# Mutating an antibody Fv against a GatB/Yqey domain protein

The target was a GatB/Yqey domain protein from the Microgenomates group: MIAKTLQTKIGEAMKAHDETRTSTLRLLLSAFNYEQINKQHDLTEEEELAVIRREAKKRKEAVEMYKGAGADDRATKEEAELAILQEYLPPEMGEEELAKIIDEAFTQRKSSRIC

The starting antibody Fv was: VH: QVQLVQSGAEVKKPGSSVKVSCKASGGTSNNLAISWVRQAPGQGLEWMGWISSGFDKINYAQKFQGRVIITADESSNTAYMELNSLKSEDTAVYYCAKGPDDLVDGRSYYSDEGFNIWGQGTMVTVSS VL: DIVLTQTPLSLPVSLGDQASISCRSSQSLLDKYGDNSLHWYLQKPGQSPKLLIYKASNRASGVPDRFSGSGSGTDFTLKISRVEAEDLGVYFCSQRKSIHTITFGAGTKLELK

Structure prediction before any mutation:
């Protein structure tokens, strides 16, 4: 379970003085905790991945907004956080393969609704 | 509860300008992200543009580009829409609207969950 | 630009009827995260629009469970299981597939026969 290892990963980032990673992983841990409270149970691995995808989507859309506004420095900060979150997503899927999986899982996602 | 309170109705002559205000109250966010939507009598909804102070971004619908100016004052939590060179077809109710802000770590993120909060509307009548 | 086509434009009903309203998009509204950027609003006479359904199928806060949304991609449906008098008005779908623009359907007037 990703959530159980995050405290260790945060400690490692703090020792390395990686402030971006430290703050990003603390935000992710907070997002897991809120989702767990809302669902009233410990998150499954699938639910953890859904939270990570949601947090990544926020950063990706923020990058687009900042670039459209000419705020490239802010976009770069969001890109750095996005890259950290993406480390916890399955890396072996290509964009085309992921699109196929999302399309096939779409009916299941709508019937089970992760929120 | 977040509320959007708009300025009062206005009657304007053709060729003039109108500036409608929209004050946000009752929230904890200092990020002001407001869309403007108008509705001519008996007609549907027409998106005019939006502003986000959190992203420092303004977008206008192409139809209104060059005639509309959308601004915000974060200190008063107020957004403004100014429409210039008014014509009779600009007679409409003008709404401000917002969706939920996703405030993670005090920064704003966009969340496309529609407009859950609307102002009461401002009737602008353009008559010769 | 993404065009939303609502059908029917007028839907006469009796109270207690089931009602179904369609919204068709000129482009898929499904994003790569699995979300459909399609929302439903009700505007009662003399009132501001109110959000009913967001992201195709999620009921907004305080919306009765007789309202449901379904669909994905290009075809979306709003259903009312039993129409009540307070449900009369004009229903709009809207989309924001692009983070830069929003469009609305022309509206569907739900009215008594």
């Amino acid at each position: 379970m990703i959530a159980k290892t995050l405290q260790t990963k945060i400690g490692e980032a703090m020792k390395a003085h990686d402030e971006t990673r430290t703050s990003t992983l603390r935000l992710l841990l907070s997002a897991f905790n809120y989702e767990q409270i809302n669902k009233q149970h410990d998150l499954t691995e699938e639910e953890e991945l859904a939270v990570i995808r949601r947090e990544a989507k926020k950063r990706k859309e923020a990058v687009e907004m900042y670039k459209g506004a000419g705020a490239d420095d802010r976009a770069t900060k969001e890109e750095a956080e996005l890259a950290i979150l993406q480390e916890y997503l399955p890396p072996e899927m290509g964009e085309e393969e992921l699109a196929k999986i999302i399309d096939e899982a779409f009916t299941q996602r709508k019937s089970s609704r992760i929120c | 509860q977040v509320q959007l309170v708009q300025s009062g109705a206005e009657v304007k002559k053709p060729g003039s300008s109108v500036k409608v205000s929209c004050k946000a109250s009752g929230g904890t966010s200092n990020n002001l992200a407001i869309s403007w939507v108008r509705q001519a009598p008996g007609q549907g909804l027409e998106w005019m543009g939006w502003i986000s102070s959190g992203f420092d971004k303004i977008n206008y619908a192409q139809k209104f580009q060059g005639r509309v100016i959308i601004t915000a004052d974060e200190s008063s939590n107020t957004a403004y829409m100014e429409l210039n060179s008014l014509k009779s077809e600009d007679t409409a109710v003008y709404y401000c609207a917002k969706g939920p802000d996703d405030l993670v770590d005090g920064r704003s993120y966009y969340s496309d969950e529609g407009f859950n909060i609307w102002g009461q509307g401002t009737m602008v009548t353009v008559s010769s | 630009d993404i065009v939303l086509t609502q059908t029917p434009l007028s839907l006469p009903v009796s109270l207690g009827d089931q009602a179904s309203i369609s919204c068709r998009s000129s482009q898929s509204l499904l994003d790569k995260y699995g979300d459909n950027s399609l929302h439903w609003y009700l505007q009662k006479p003399g009132q501001s629009p109110k959000l009913l359904i967001y992201k195709a199928s999620n009921r907004a806060s305080g919306v009765p469970d007789r309202f449901s949304g379904s669909g994905s991609g290009t075809d979306f449906t709003l259903k009312i299981s039993r129409v009540e008098a307070e449900d009369l008005g004009v229903y709009f779908c809207s989309q924001r597939k692009s983070i830069h623009t929003i469009t609305f359907g022309a509206g569907t007037k739900l009215e008594l026969k």

The site was largely helical and highly charged. The heavy chain covered a patch formed by target Ala62, Met65 and Tyr66, and its CDR-H3 loop reached target Leu27, Lys58, Glu78 and Glu81. Light Asp31 and Asp35 formed salt bridges with target Lys57.

Numbering is sequential along each chain, and binder residues are marked heavy or light. All structures and effects were computed, and none was measured by experiment.

## Heavy D102S/D105S/Y109F

Heavy Asp102 formed a salt bridge with target Lys58, and heavy Asp105 lay against target Leu27. Heavy Tyr109 contacted target Lys58, Arg59 and Ala62 and hydrogen-bonded to Glu78. The variant was predicted to associate about as readily as the running best, still the starting design, and was set aside.

Both serines only grazed the target, while heavy Phe109 still packed against target Lys58 and Ala62. The lost salt bridge and hydrogen bond therefore seemed dispensable, at least in this combination.

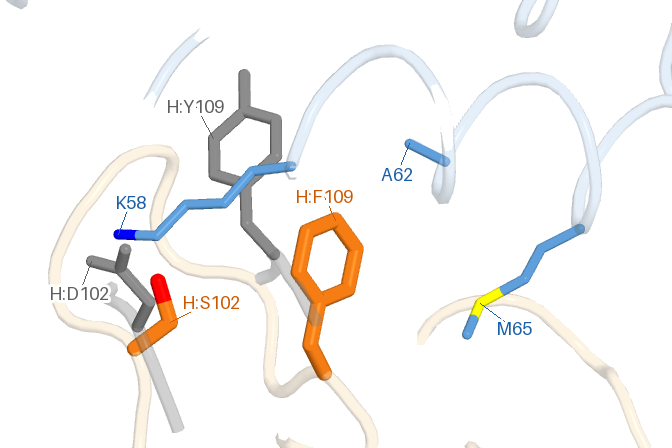
Heavy Y109F and D102S near target Lys58, Ala62 and Met65, with the old binder overlaid on the new pose (old side chains gray, new orange, target blue). These views use one predicted model apiece and draw its polar contacts as dashes; the discussion ignores those that don't recur across predictions.

## Heavy F55Y

Heavy Phe55 rested on target Ala62, Met65 and Tyr66. Relative to the running best, F55Y seemed to leave predicted complex formation unaffected, and it was not kept.

Tyrosine retained these contacts, suggesting that either ring suited the patch. Elsewhere, heavy Tyr110 lost contact with target Met65, and light Ile99 with target Glu64.

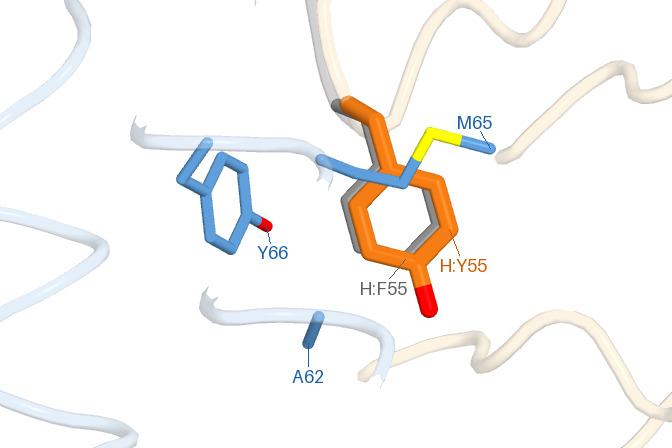
Heavy F55Y with target Ala62, Met65 and Tyr66.

## Heavy W50F/R107I

Heavy Trp50 packed against target Met65. Heavy Arg107 formed salt bridges with target Glu78 and Glu81, close to the like-charged Arg59. The candidate was predicted to perform far worse than the running best and was discarded.

No reliable pose emerged. A smaller ring over the methionine or the loss of charge pairing could have been responsible, but the two were not separated.

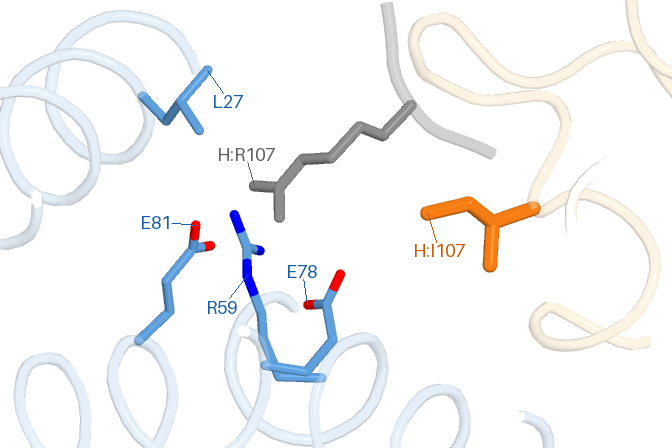
Heavy R107I overlaid on the earlier pose, with target Leu27, Arg59, Glu78 and Glu81.

## Heavy S52A

Heavy Ser52, in CDR-H2, had no stable target contact. With S52A, the binder was expected to bind better, and it became the running best.

Alanine lightly touched target Met65, while target Glu61 gained a salt bridge with light Arg96 and packing from light Ile99. A nonpolar group beside the methionine may have helped both chains settle.

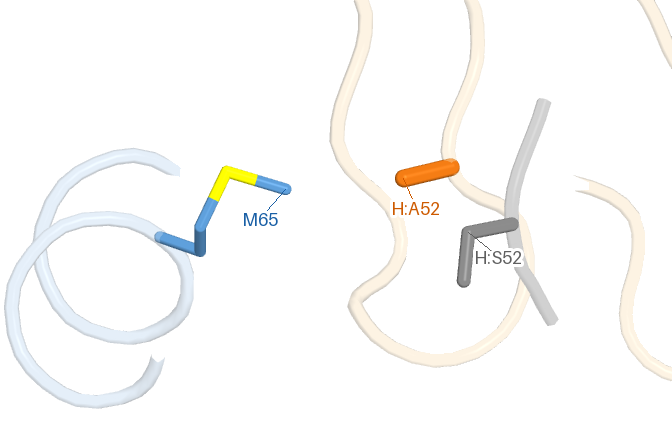
Heavy S52A beside target Met65.

## Heavy D101E and light T101S

Neither heavy Asp101 nor light Thr101 made steady contact with the target. Predicted binding went up with this pair, which was carried forward.

The new residues also lacked steady contacts, so the interface offered no explanation and neither mutation could be credited alone.

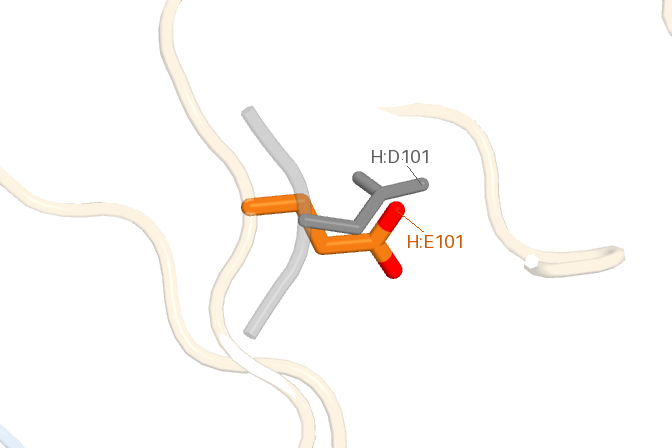
Heavy D101E, with no target residue close enough to draw.

## Heavy Y109Q and light K32R

Heavy Tyr109 packed against target Lys58, Ala62 and Glu78, hydrogen-bonding to the last. Light Lys32 paired with target Glu92 and lay near Lys60. The variant was classed as strongly affinity-lowering in the predictions and was dropped.

It could not be placed on the target with confidence. Because K32R preserved charge, loss of the aromatic ring was the likelier cause, though not an isolated one.

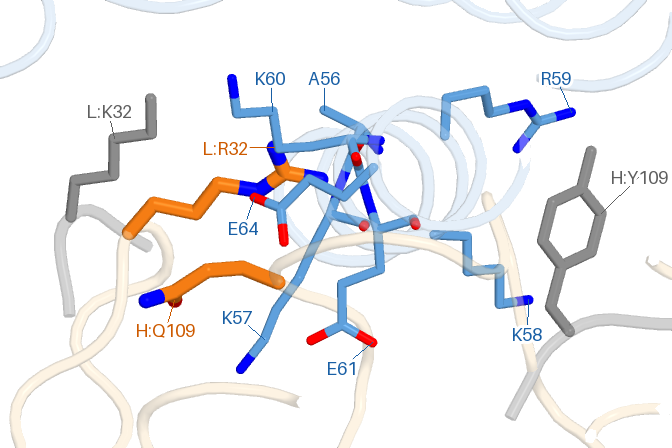
Light K32R and heavy Y109Q overlaid on the earlier pose, with target residues including Lys57, Lys58, Lys60 and Glu61.

## Heavy V104Y

Heavy Val104 sat against target Leu27. The V104Y variant was predicted to associate less readily than the running best and was not retained.

Tyrosine instead packed against target Ser30, Ala31, Tyr34 and Glu55, with hydrogen bonds to Glu55 and Lys58. However, heavy Asp102 and Asp105 now lay near the like-charged target Glu55, and heavy Tyr109 lost its hydrogen bond. The bulky ring probably shifted the loop at a cost exceeding its gains.

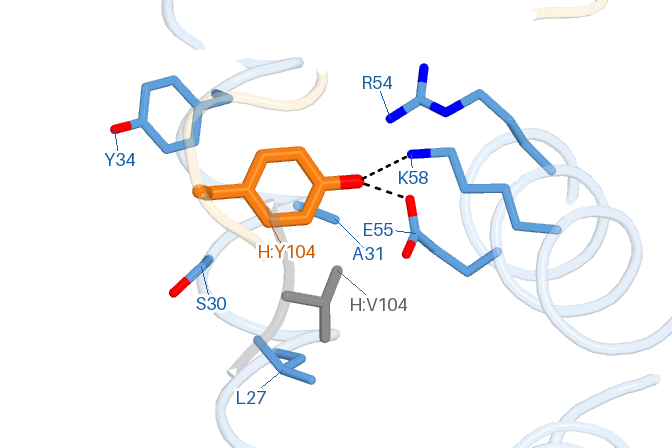
Heavy V104Y, with the old binder overlaid on the new pose, near target Leu27, Tyr34, Glu55 and Lys58.

## Heavy K57Y

Heavy Lys57 contacted target Met65 and Gly68. Relative to the running best, K57Y appeared to favor complex formation in the model, and it was adopted.

Tyrosine touched the same residues. Its broad ring probably suited this uncharged surface better than a flexible, charged lysine.

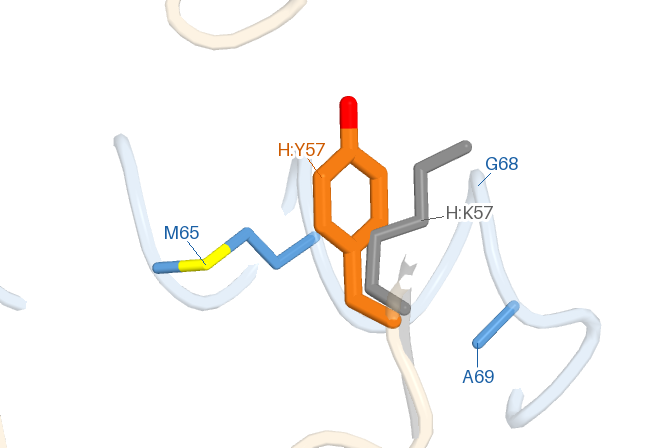
Heavy K57Y with target Met65, Gly68 and Ala69.

## Light H100Y

Light His100 only brushed target Glu64. The candidate was computed to perform on par with the running best, so histidine stayed.

Tyrosine made equally marginal contact, suggesting that this position contributed little.

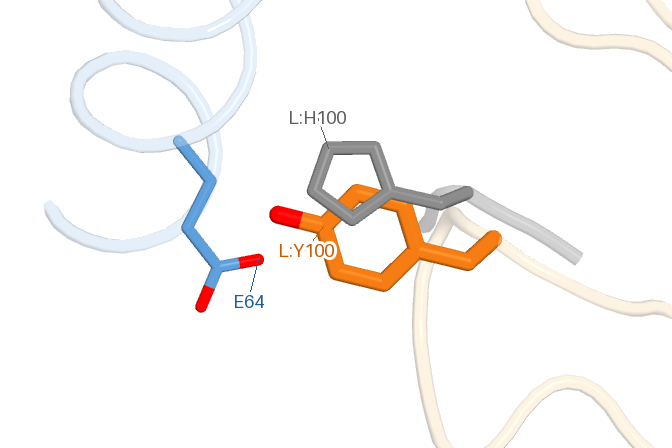
Light H100Y near target Glu64.

## Heavy S53T/G54S and light I99V

Heavy Ser53 had no stable contact, and heavy Gly54 grazed target Tyr66 and Arg74. Light Ile99 packed against target Glu61, Glu64 and Met65. With these mutations, the binder was expected to bind better, and it became the running best.

The heavy positions gained no contacts, and light Val99 kept target Glu61 and Met65 but lost Glu64. These changes did not explain the improvement, which belonged to the set as a whole.

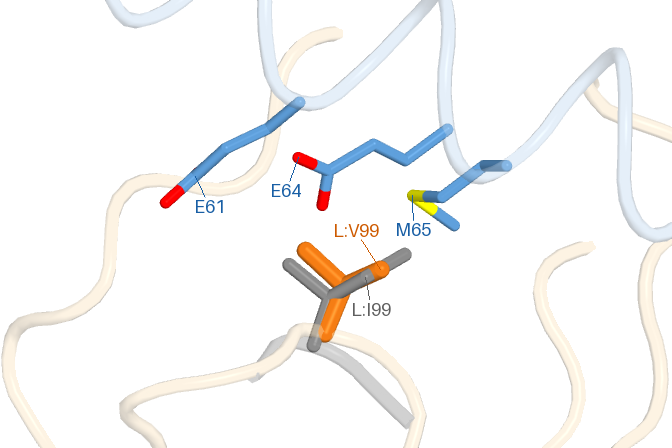
Light I99V with target Glu61, Glu64 and Met65.

## Heavy V104T/R107T

Heavy Val104 contacted target Leu27, and heavy Arg107 bridged target Glu78 and Glu81 near Arg59 and Lys77. Modelled binding went down, and the pair was rejected.

Neither threonine held a steady contact. Losing the nonpolar packing, the salt bridges or both plausibly loosened the loop's grip.

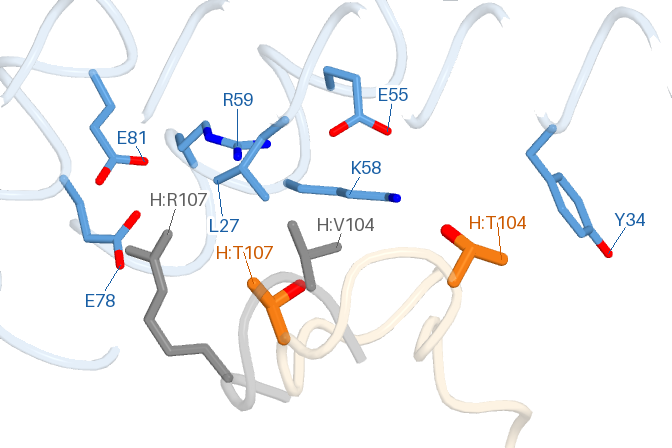
Heavy R107T and V104T with target residues including Leu27, Glu78 and Glu81.

## Heavy Y57S

Heavy Tyr57 lay against target Met65. Y57S was predicted to be affinity-lowering, and tyrosine was retained.

Serine only skimmed target Met65 and Ala69. Together with K57Y, this suggested that the position benefited from a large packing surface, and that removing lysine's charge was not the whole story.

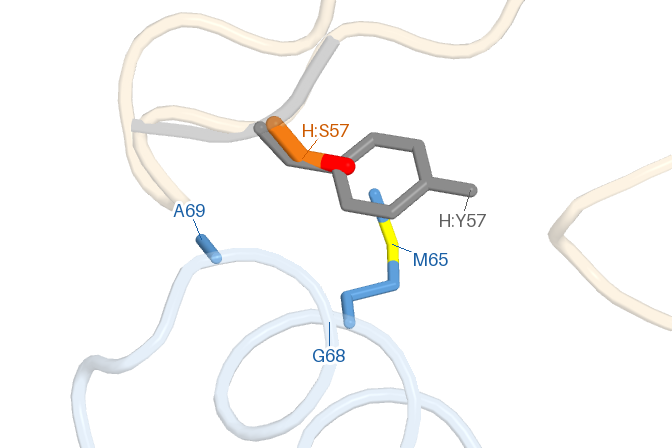
Heavy Y57S with target Met65, Gly68 and Ala69.

## Heavy S54D/R107G

Heavy Ser54 lightly touched target Tyr66 and Arg74, while heavy Arg107 paired with target Glu78 and Glu81. The variant was computed to associate less readily than the running best and was set aside.

Aspartate remained peripheral, and glycine made no lasting contact. Heavy Val104 and Asp105 left target Leu27, the valine moving to Ser30, Ala31 and Tyr34. The loop may have slipped without its arginine, although an effect of S54D could not be excluded.

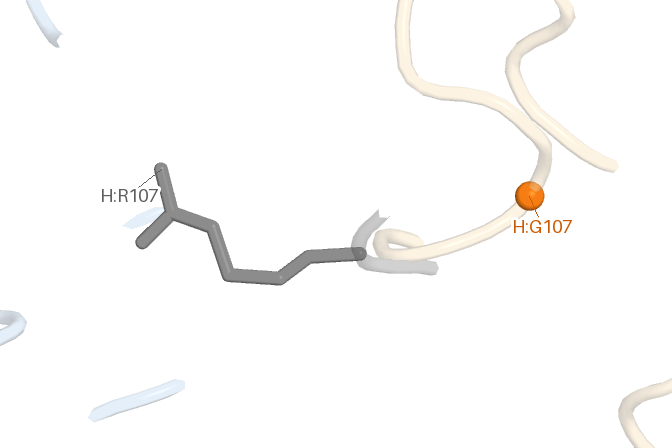
Heavy R107G, with the old binder overlaid on the new pose and no target residue close enough to draw.

## Heavy Y109V

Heavy Tyr109 spanned target Lys58, Ala62 and Glu78. Relative to the running best, Y109V was predicted to disfavor complex formation, and it was not kept.

Valine had no steady contact, and a new salt bridge between light Lys32 and target Glu92 did not compensate. Since the phenylalanine-containing candidate was tolerated and the glutamine-containing one was not, the ring probably mattered more than the hydroxyl.

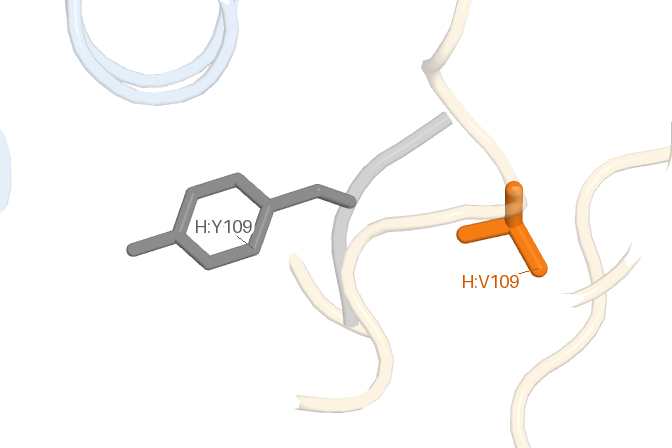
Heavy Y109V, with the old binder overlaid on the new pose and no target residue close enough to draw.

## Heavy R107P

Heavy Arg107 formed salt bridges with target Glu78 and Glu81. The R107P candidate was predicted to perform worse than the running best and was discarded.

Proline only grazed target Tyr66 and Glu78. Heavy Tyr109 gained contact with target Arg59, but heavy Val104 and Asp105 again left target Leu27. Proline may have strained the backbone, yet every candidate lacking this arginine fared worse, pointing to its salt bridges as an anchor.

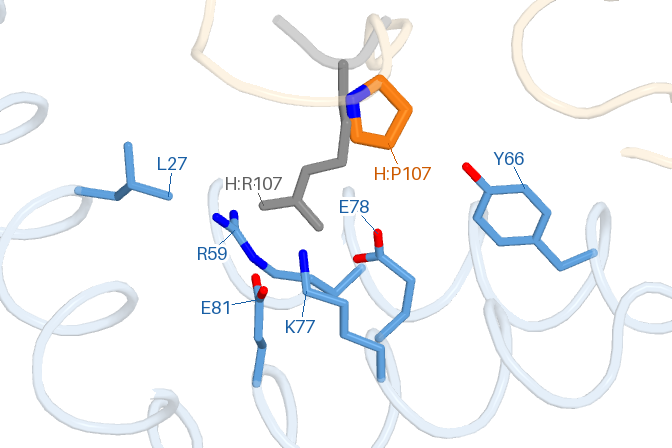
Heavy R107P with target Leu27, Arg59, Tyr66, Lys77, Glu78 and Glu81.

## Final design

The best design carried heavy S52A/S53T/G54S/K57Y/D101E and light I99V/T101S. It was predicted to bind far better than the starting design, with a confidently modelled interface.

Its sequence was: VH: QVQLVQSGAEVKKPGSSVKVSCKASGGTSNNLAISWVRQAPGQGLEWMGWIATSFDYINYAQKFQGRVIITADESSNTAYMELNSLKSEDTAVYYCAKGPEDLVDGRSYYSDEGFNIWGQGTMVTVSS VL: DIVLTQTPLSLPVSLGDQASISCRSSQSLLDKYGDNSLHWYLQKPGQSPKLLIYKASNRASGVPDRFSGSGSGTDFTLKISRVEAEDLGVYFCSQRKSVHSITFGAGTKLELK

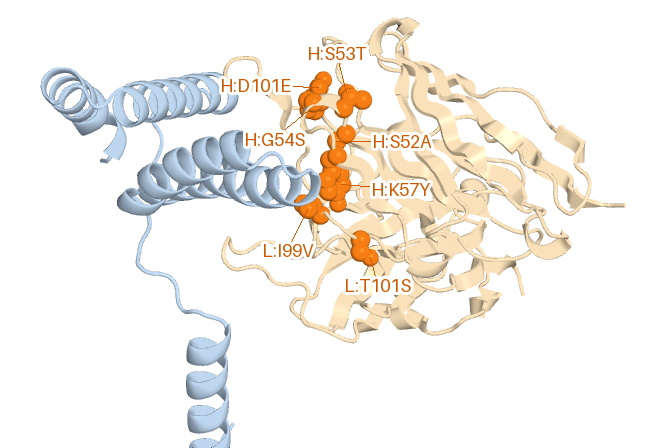
The final complex, with the target pale blue, the binder pale orange and the mutated side chains as orange spheres.

## What the target wants from a binder

The predictions favored aromatic and nonpolar cover around target Met65: tyrosine at heavy 57, phenylalanine or tyrosine at heavy 55, and alanine at heavy 52. Heavy Trp50 and light Val99 completed this patch, though neither was tested alone.

In CDR-H3, they favored arginine at heavy 107 for target Glu78 and Glu81, an aromatic ring at heavy 109 against target Lys58 and Ala62, and compact valine at heavy 104 on target Leu27. The salt bridges from light Asp31 and Asp35 to target Lys57, and from light Arg96 to target Glu61, were present in the final model but were never probed by mutation.

The changes to avoid, by these predictions, were replacing heavy Arg107, removing the ring at heavy 57 or 109, and adding bulk at heavy 104, where extra contacts came with a displaced loop.